# Fitting an antibody to the strand edge and helices of a DUF1456 protein

This site on a DUF1456 family protein from Moraxellaceae poses a mixed chemical problem. An exposed strand offers backbone groups that need precisely aligned hydrogen-bond partners, while the helices beside it mingle greasy side chains with charged ones. The binder, an antibody Fv, has to accommodate both surfaces.

Target sequence: MNNNYIFQRLLATFDLSRDHELTAKVFELGGQRSEVSKSLVKAWRTHDVSSRYYKPMRDDALESFLDGLQEASKQGLITIYINEGSDD

Starting antibody: VH: QVQLVESGGGVVQPGRSLRLSCAASGFSFSIADMHWVRQAPGKGLEWVAVMKFDGDDKDYVDSVKGRFTISRDNSKNTLYLQMNRLRAEDTAVYYCARADHVISLNKRGGIIISIAVWGQGTTVTVSS VL: DIQMTQSPSSLSASVGDRVTITCRASQGIGNRLGWYQQKPGKAPKRLIYAVKRLQSGVPSRFSGSGSGTEFTLTISSVQPEDFVTYYCLQSRSTPYTFGGGTKVEIK

Modelled complex:
């Protein structure tokens, strides 16, 4: 299990897989120092290390994403809920 | 700690212009979807415009298209509404508002945009 | 554009009554429905988002329900501070549209 696999699971859990602009802002809120492009997020979602599109996600980048989610929630920019039933 | 403070309202004659400002603090302004909502005296709420956080997405209620321009300056944490060719029916309290991104943990329904935080409003009166 | 029809436009109630306010959308809006309370001379505040999710700090006597095109705000036991105006808002697509509002008045 590598950071790319964990990152892919987190994007799926928070329904961020299709929101690259919001995802990049979450990294920024978490203190990520380098620009997080759409292509970099896509490469970090590639967890098969044999893929030519694979780029390893470092520990500090994954930490920035988690810190960014926490900060976005503290600021009220992201609100998280559990859908306990179908809202059809 | 999260604050939205509107300014720039006043009394003007029809056909003139005003620029409203909304000073934001206590949150990362550049990630926020920002809105203008207005309320005419004794009337209900009317959504006016949105400026999404990704910079290029704007939309307006039909009655103001071509006359009003929403914009933002992330370096100043400020949202703007440029109101040109004002009409009597534009008379209202104008609210600045911030939406949040509402996320379900069960992968259903996608991200929801919901207006969450409101400023105190600024009054625009258009009369001859 | 999506029209929101809110009913009733006003109602009278006594403290402790159950109050029900309805919004109907002209087309399906999924769960992109919020409820807002506005006291006279004040900005609105969000009570409910995503149809039935209660905003933090809002009393549990408020609840939301509905799906598709028909949505309801319920106050299970109206308190003196609840005699104010309520709006629904659809955020499915721009232009976002409010319902016409419901003024809850004391009998």
């Amino acid at each position: 299990m590598n950071n790319n696999y964990i990152f892919q699971r987190l994007l799926a859990t928070f329904d961020l897989s299709r929101d690259h602009e919001l995802t990049a802002k979450v990294f920024e809120l978490g203190g990520q120092r380098s620009e997080v492009s759409k292509s970099l997020v896509k490469a970090w979602r590639t967890h098969d290390v044999s893929s030519r599109y694979y780029k390893p996600m470092r520990d500090d980048a994954l930490e920035s994403f988690l810190d960014g989610l926490q900060e976005a929630s503290k600021q009220g920019l992201i609100t998280i809920y559990i859908n306990e039933g179908s809202d059809d | 700690q999260v604050q939205l403070v509107e300014s720039g309202g006043g009394v003007v004659q029809p056909g003139r212009s005003l620029r409203l400002s909304c000073a934001a603090s206590g949150f990362s302004f550049s990630i926020a979807d920002m809105h203008w909502v207005r309320q005419a005296p004794g009337k209900g709420l009317e959504w006016v415009a949105v400026m999404k956080f990704d910079g290029d997405d704007k939309d307006y209620v039909d009655s103001v298209k071509g006359r009003f321009t929403i914009s933002r300056d992330n370096s100043k944490n400020t949202l703007y509404l440029q109101m040109n060719r004002l009409r009597a029916e534009d008379t209202a309290v104008y609210y600045c508002a911030r939406a949040d991104h509402v996320i379900s943990l069960n992968k259903r329904g996608g991200i929801i945009i919901s207006i969450a935080v409101w400023g105190q409003g600024t009054t625009v009166t258009v009369s001859s | 554009d999506i029209q929101m029809t809110q009913s009733p436009s006003s109602l009278s109630a006594s403290v402790g009554d159950r109050v029900t306010i309805t919004c109907r959308a002209s087309q399906g809006i999924g769960n992109r429905l919020g409820w807002y309370q506005q006291k006279p001379g004040k900005a609105p505040k969000r009570l409910i988002y995503a149809v039935k999710r209660l905003q933090s700090g809002v009393p549990s006597r408020f609840s939301g329900s509905g799906s598709g095109t028909e949505f309801t705000l319920t106050i299970s036991s109206v308190q003196p501070e609840d005699f104010v105006t309520y709006y629904c808002l659809q955020s499915r697509s721009t232009p976002y549209t409010f319902g016409g509002g419901t003024k809850v008045e004391i009998k």

All structures and outcomes here are computed predictions that no measurement has verified. HC and LC mark the antibody's heavy and light chains, and residues with no chain label belong to the target. Numbering runs sequentially along each chain.

At the start, CDR-H3 pairs with the target's backbone from L77 to Y81. CDR-H1 and CDR-H2 meet the helices, and the light chain gathers around Y81. Each candidate makes one or more swaps in the baseline, the best design so far, and is compared with it.

## Candidate 1

For HC D57N, predicted binding is steady. Neither aspartate nor asparagine keeps a lasting target contact from this CDR-H2 position, so the charge seems to matter little. The baseline stays.

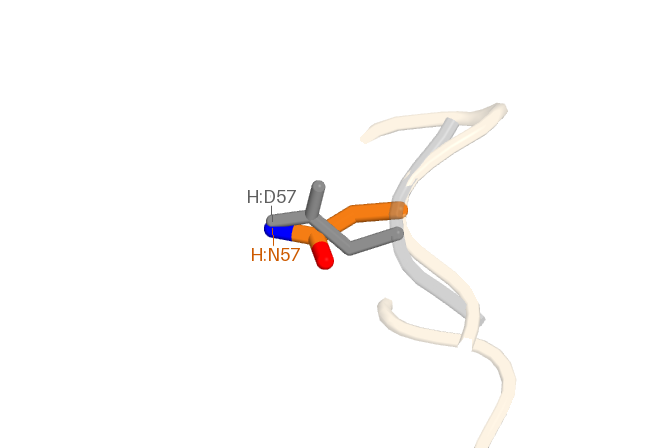
HC D57N, with the old side chain gray, the new one orange, and no target residue near enough to appear in blue. Throughout, dashed lines are the polar contacts of just the one model drawn; a bond that most other predictions lack is treated as absent in the text.

## Candidate 2

HC H101Y is expected to lower affinity and is dropped. This CDR-H3 histidine rests on L22 and pairs its backbone with L77 and T79. Tyrosine preserves that and reaches I78, but loses an additional hydrogen bond to the L77 backbone, while HC F27 leaves Q75. The larger ring may trade a well-placed polar contact for less useful bulk.

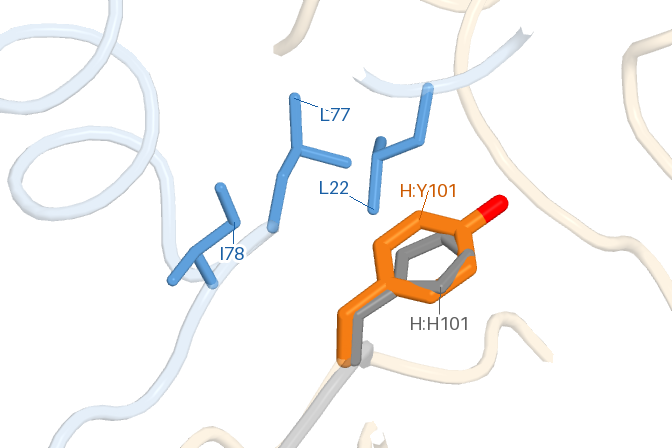
HC H101Y beside target L22, L77 and I78.

## Candidate 3

What HC D54S + HC D100S + HC L105V + LC R53Q does to predicted binding is essentially nothing, so the baseline stands.

In CDR-H2, HC S54 only grazes E21, where aspartate packed. In CDR-H3, HC S100 keeps the hydrogen bond to T79 but leaves L77. HC V105 retains F14 and backbone pairing with Y81, giving up T13, I80 and I82. In CDR-L2, LC Q53 stays on Y81 without bonding to I82. These losses may be cheap, or helpful and harmful swaps may cancel.

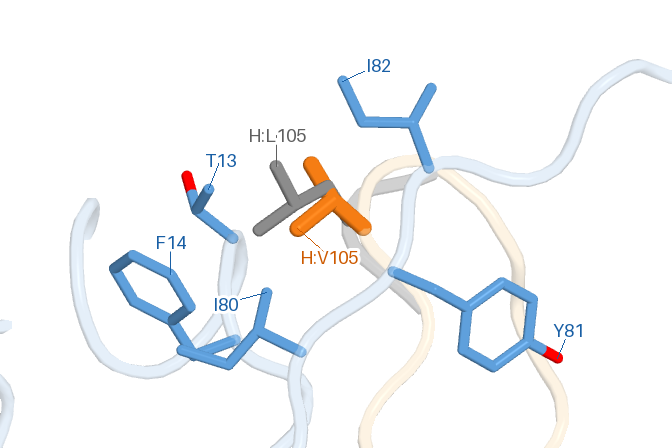
HC L105V with target T13, F14, I80, Y81 and I82.

## Candidate 4

In the HC A32W variant, the modelled hold on the target is much weaker, and alanine stays. That small CDR-H1 residue just brushes L77. With tryptophan, the complex cannot be placed reliably, perhaps because there is no room for so large a ring.

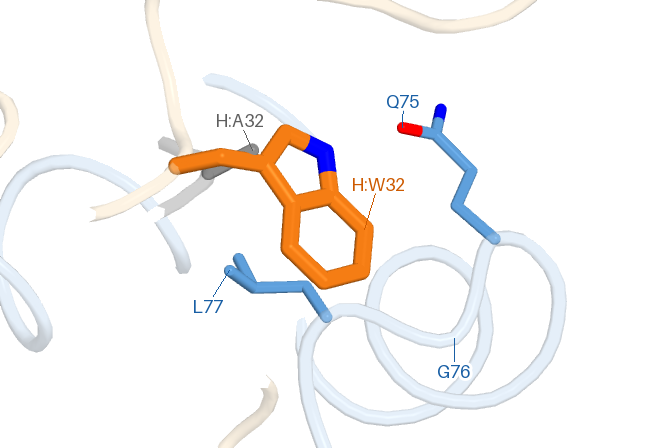
HC A32W near target Q75, G76 and L77.

## Candidate 5

For HC H101L, predicted binding is far lower, and the swap is discarded. No dependable bound structure emerges. Leucine could in principle cover L22 as histidine does, but its side chain cannot hydrogen bond. Together with the tyrosine result, this suggests that the position needs histidine's combination of shape and polarity.

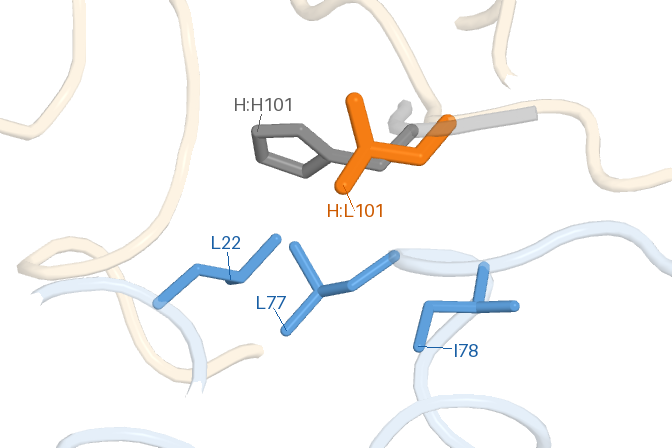
HC H101L beside target L22, L77 and I78.

## Candidate 6

HC D54Q + R98Y + I111H + I112L is expected to lower affinity and is set aside.

At the base of CDR-H3, HC R98 bonds to the backbones of Q75 and G76 and leans on L77, whereas tyrosine engages only G76. Arginine is a natural partner for the carbonyls exposed at a helix end. Further along, HC H111 replaces packing on D19 with hydrogen bonds to D15 and D19, and HC L112 loses a faint touch on Y81. HC Q54 still meets E21, while HC N106 lets go of N83. Losing arginine is a plausible cause, but it is not tested alone.

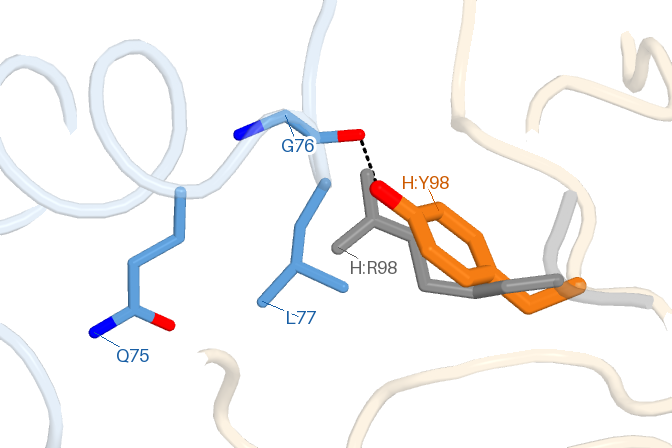
HC R98Y with target Q75, G76 and L77.

## Candidate 7

The predicted effect of LC R53F is to reduce binding, so it is not kept. Phenylalanine lies against Y81 as arginine does, but cannot make arginine's hydrogen bond to the I82 backbone. New packing of HC I112 on Y81 brings no net benefit.

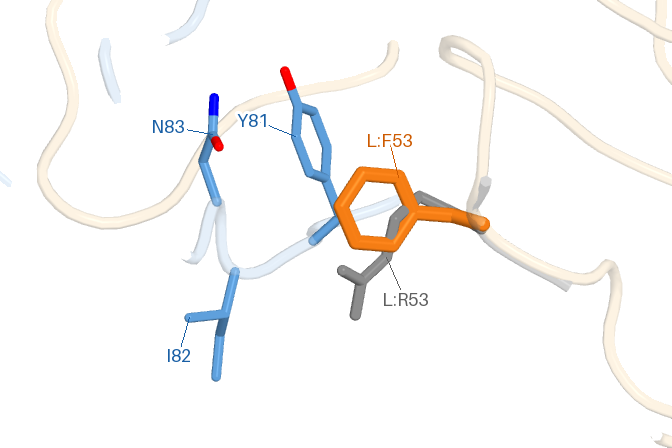
LC R53F near target Y81, I82 and N83.

## Candidate 8

With HC S28L + V102W + G109H + I112Y, the computed hold is far weaker, and the baseline remains.

Beforehand, HC S28 in CDR-H1 hydrogen bonds to Q75. In CDR-H3, HC V102 sits on Y81, while HC G109 and HC I112 skim D15 and Y81 respectively. Every swap adds bulk, so crowding is plausible, but there is no trustworthy complex to show where.

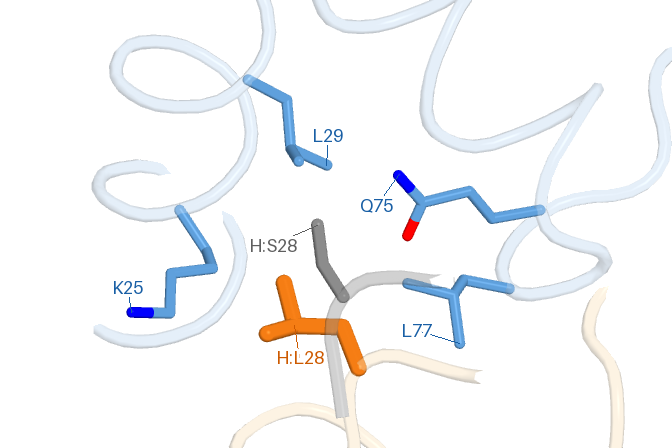
HC S28L with target K25, L29, Q75 and L77.

## Candidate 9

For HC D100F, predicted binding is much lower, and aspartate stays. It touches L77 and hydrogen bonds to T79, whereas phenylalanine leaves the binding geometry uncertain. Serine keeps that bond and is tolerated within candidate 3, suggesting that a small polar residue suits this spot.

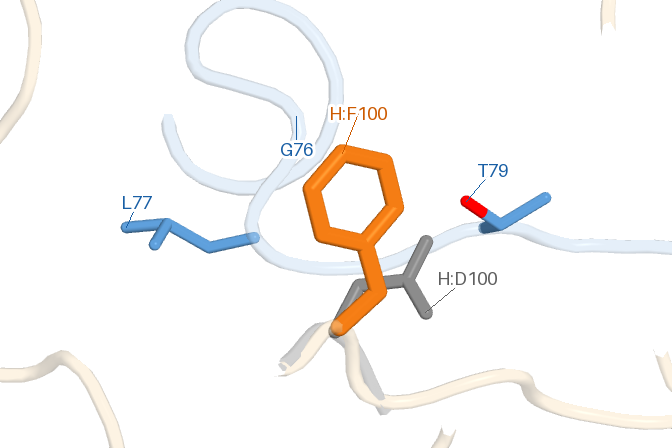
HC D100F beside target G76, L77 and T79.

## Candidate 10

LC R53Q on its own is expected to raise affinity, and it enters the baseline. Glutamine keeps the Y81 contact and loses the bond to I82, just as phenylalanine does, so these contacts don't explain their opposite outcomes. A neutral polar side chain may suit the surroundings better than a charge or a greasy ring. The gain also hints that the other swaps in candidate 3 together carry a cost.

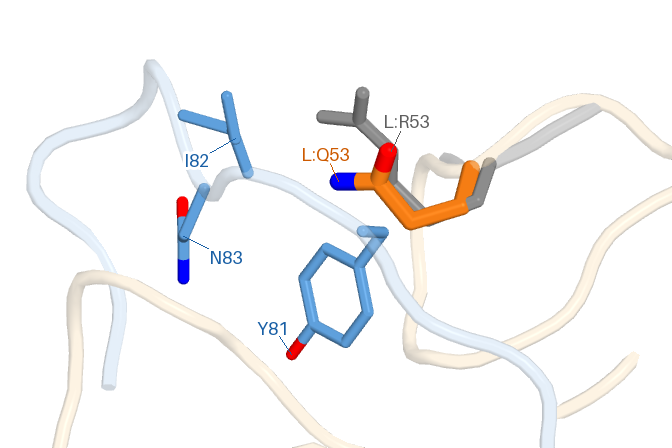
LC R53Q near target Y81, I82 and N83.

## Candidate 11

HC S28T does essentially nothing to predicted binding and is not adopted here. Threonine preserves serine's hydrogen bonds with Q75, and its extra methyl group offers a surface for new packing on L29, with no evident payoff.

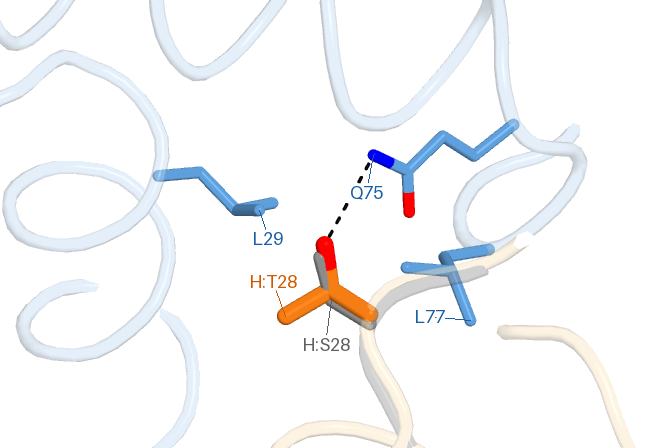
HC S28T with target L29, Q75 and L77.

## Candidate 12

In the HC S28G + V102T + S104T + N106S variant, the modelled grip is much weaker, and none of the swaps is kept.

Glycine removes the hydroxyl beside Q75. The CDR-H3 swaps alter HC V102 and HC S104, both on Y81, and shorten HC N106, which touches I82 and bonds to the N83 backbone. Without a credible bound arrangement, their effects can't be traced.

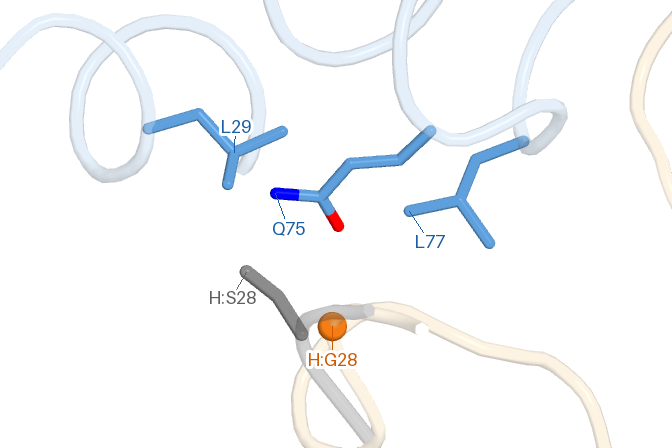
HC S28G with target L29, Q75 and L77.

## Candidate 13

For HC D54W + HC I103F + LC G30Y + LC N31R, predicted binding is far lower, leaving the baseline in place.

HC W54 turns a marginal E21 contact into packing on D19 and E21. In CDR-H3, HC F103 keeps isoleucine's backbone pairing and its contacts with F14 and I78. In CDR-L1, LC R31 retains the bond to Y81 and adds a salt bridge to D88, while LC position 30 stays clear of the target.

However, HC F53 loses K25, HC H101 loses L22, and HC L105 loses F14. The bigger side chains may win contacts by displacing well-seated neighbours.

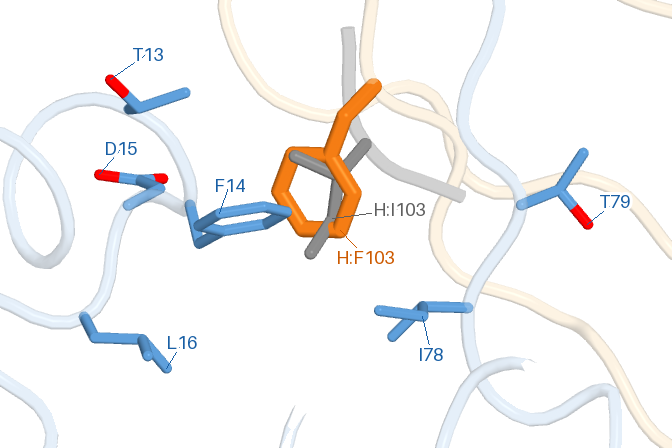
HC I103F among target T13, F14, D15, L16, I78 and T79.

## Candidate 14

HC F27R is expected to lower affinity sharply and is rejected. The CDR-H1 phenylalanine lies against Q75, but arginine only brushes E28, L29 and Q75. HC S28 also loses a bond to Q75, and HC R98 and HC D100 come off L77. The ring probably braces this whole corner.

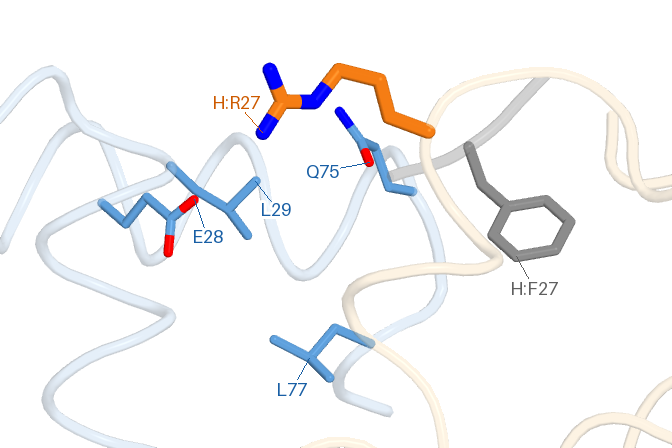
HC F27R near target E28, L29, Q75 and L77.

## Candidate 15

What HC D33Y does to predicted binding is improve it, and it joins the baseline. Neither residue makes a stable target contact from this CDR-H1 position. HC D54 and HC D57 now lie near the like-charged E21, which would normally be unfavourable. The contacts don't explain the gain, though an effect on loop shape is possible.

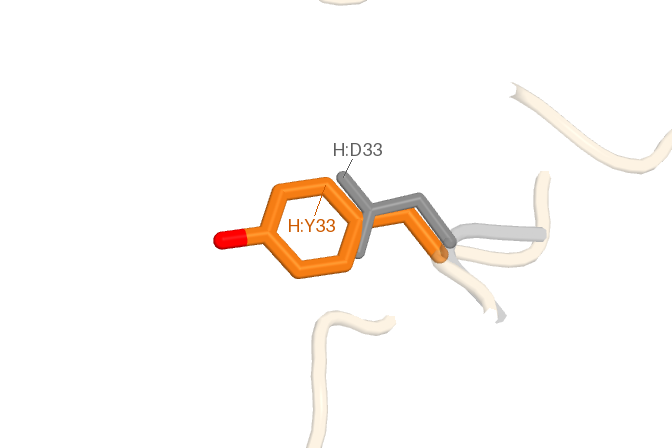
HC D33Y, with no target residue close enough to draw.

## Candidate 16

With HC S30D + HC F53T + HC S104V + LC Y49P, the computed hold is much weaker, so the baseline is unchanged.

No convincing complex results, and several causes are possible. HC S30D puts an acid in CDR-H1 where serine skims K25 and the acidic E28. HC F53T removes the CDR-H2 ring covering E21, L22 and K25. HC S104V adds branching beside Y81, and LC Y49P replaces a framework contact to T79 with a backbone-constraining proline.

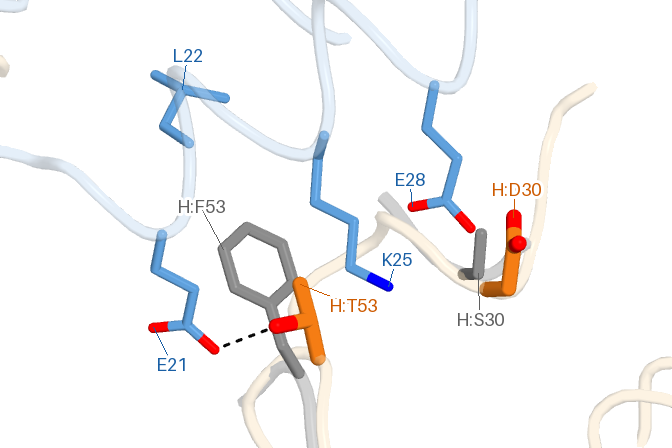
HC F53T and HC S30D with target E21, L22, K25 and E28.

## Candidate 17

For HC S28T + I31F + S104A + R108T, predicted binding is higher, and all four swaps are carried forward.

In CDR-H1, HC I31 touches K25 and L77. Phenylalanine keeps both and extends to L22, V26, L29, A72 and I78, a hydrophobic patch well suited to a broad nonpolar ring. HC T28 again adds L29, HC A104 stays on Y81, and HC T108 in CDR-H3 grazes D15 where arginine had no lasting contact. Meanwhile, HC N106 trades I82 and N83 for backbone pairing with T13.

HC I31F is the likeliest contributor, especially as HC S28T alone is neutral in candidate 11, but no candidate isolates it.

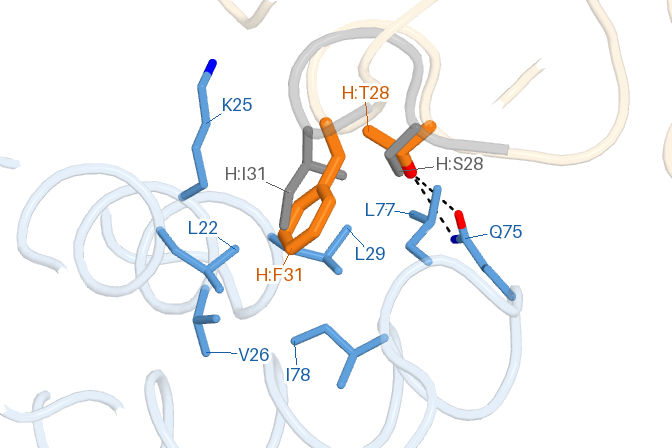
HC I31F and HC S28T among target L22, K25, V26, L29, Q75, L77 and I78.

## The resulting design

Candidate 17 is the overall best, carrying HC S28T + I31F + D33Y + S104A + R108T and LC R53Q. It is predicted to bind far better than the start, and its interface is modelled with confidence.

Final antibody: VH: QVQLVESGGGVVQPGRSLRLSCAASGFTFSFAYMHWVRQAPGKGLEWVAVMKFDGDDKDYVDSVKGRFTISRDNSKNTLYLQMNRLRAEDTAVYYCARADHVIALNKTGGIIISIAVWGQGTTVTVSS VL: DIQMTQSPSSLSASVGDRVTITCRASQGIGNRLGWYQQKPGKAPKRLIYAVKQLQSGVPSRFSGSGSGTEFTLTISSVQPEDFVTYYCLQSRSTPYTFGGGTKVEIK

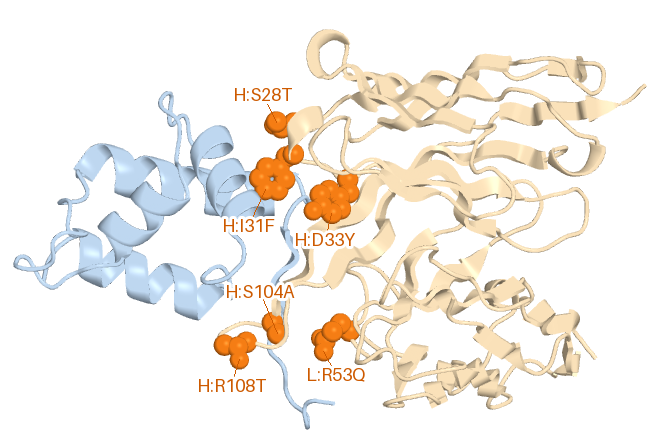
The final complex, with the target pale blue, the antibody pale orange, and side chains that differ from the start as orange spheres.

## What this target wants

Along the strand, the predictions favor backbone pairing through HC H101, HC I103 and HC L105, with the latter two laying aliphatic side chains on F14. They prefer histidine at HC 101, a small polar partner for T79 at HC 100, and probably arginine at HC 98.

Against the helices, the favored design has phenylalanines at HC 27, 31 and 53, a small hydroxyl residue at HC 28 for Q75, and alanine at HC 32. Glutamine at LC 53, beside Y81, and tyrosine at HC 33 each improve predicted binding as single swaps, for reasons the contacts leave open.

The predictions argue against large rings at HC 32 and 100, arginine at HC 27, and phenylalanine at LC 53. They also discourage enlarging several interface residues at once, since new contacts may come at the expense of existing packing on F14, L22 and K25.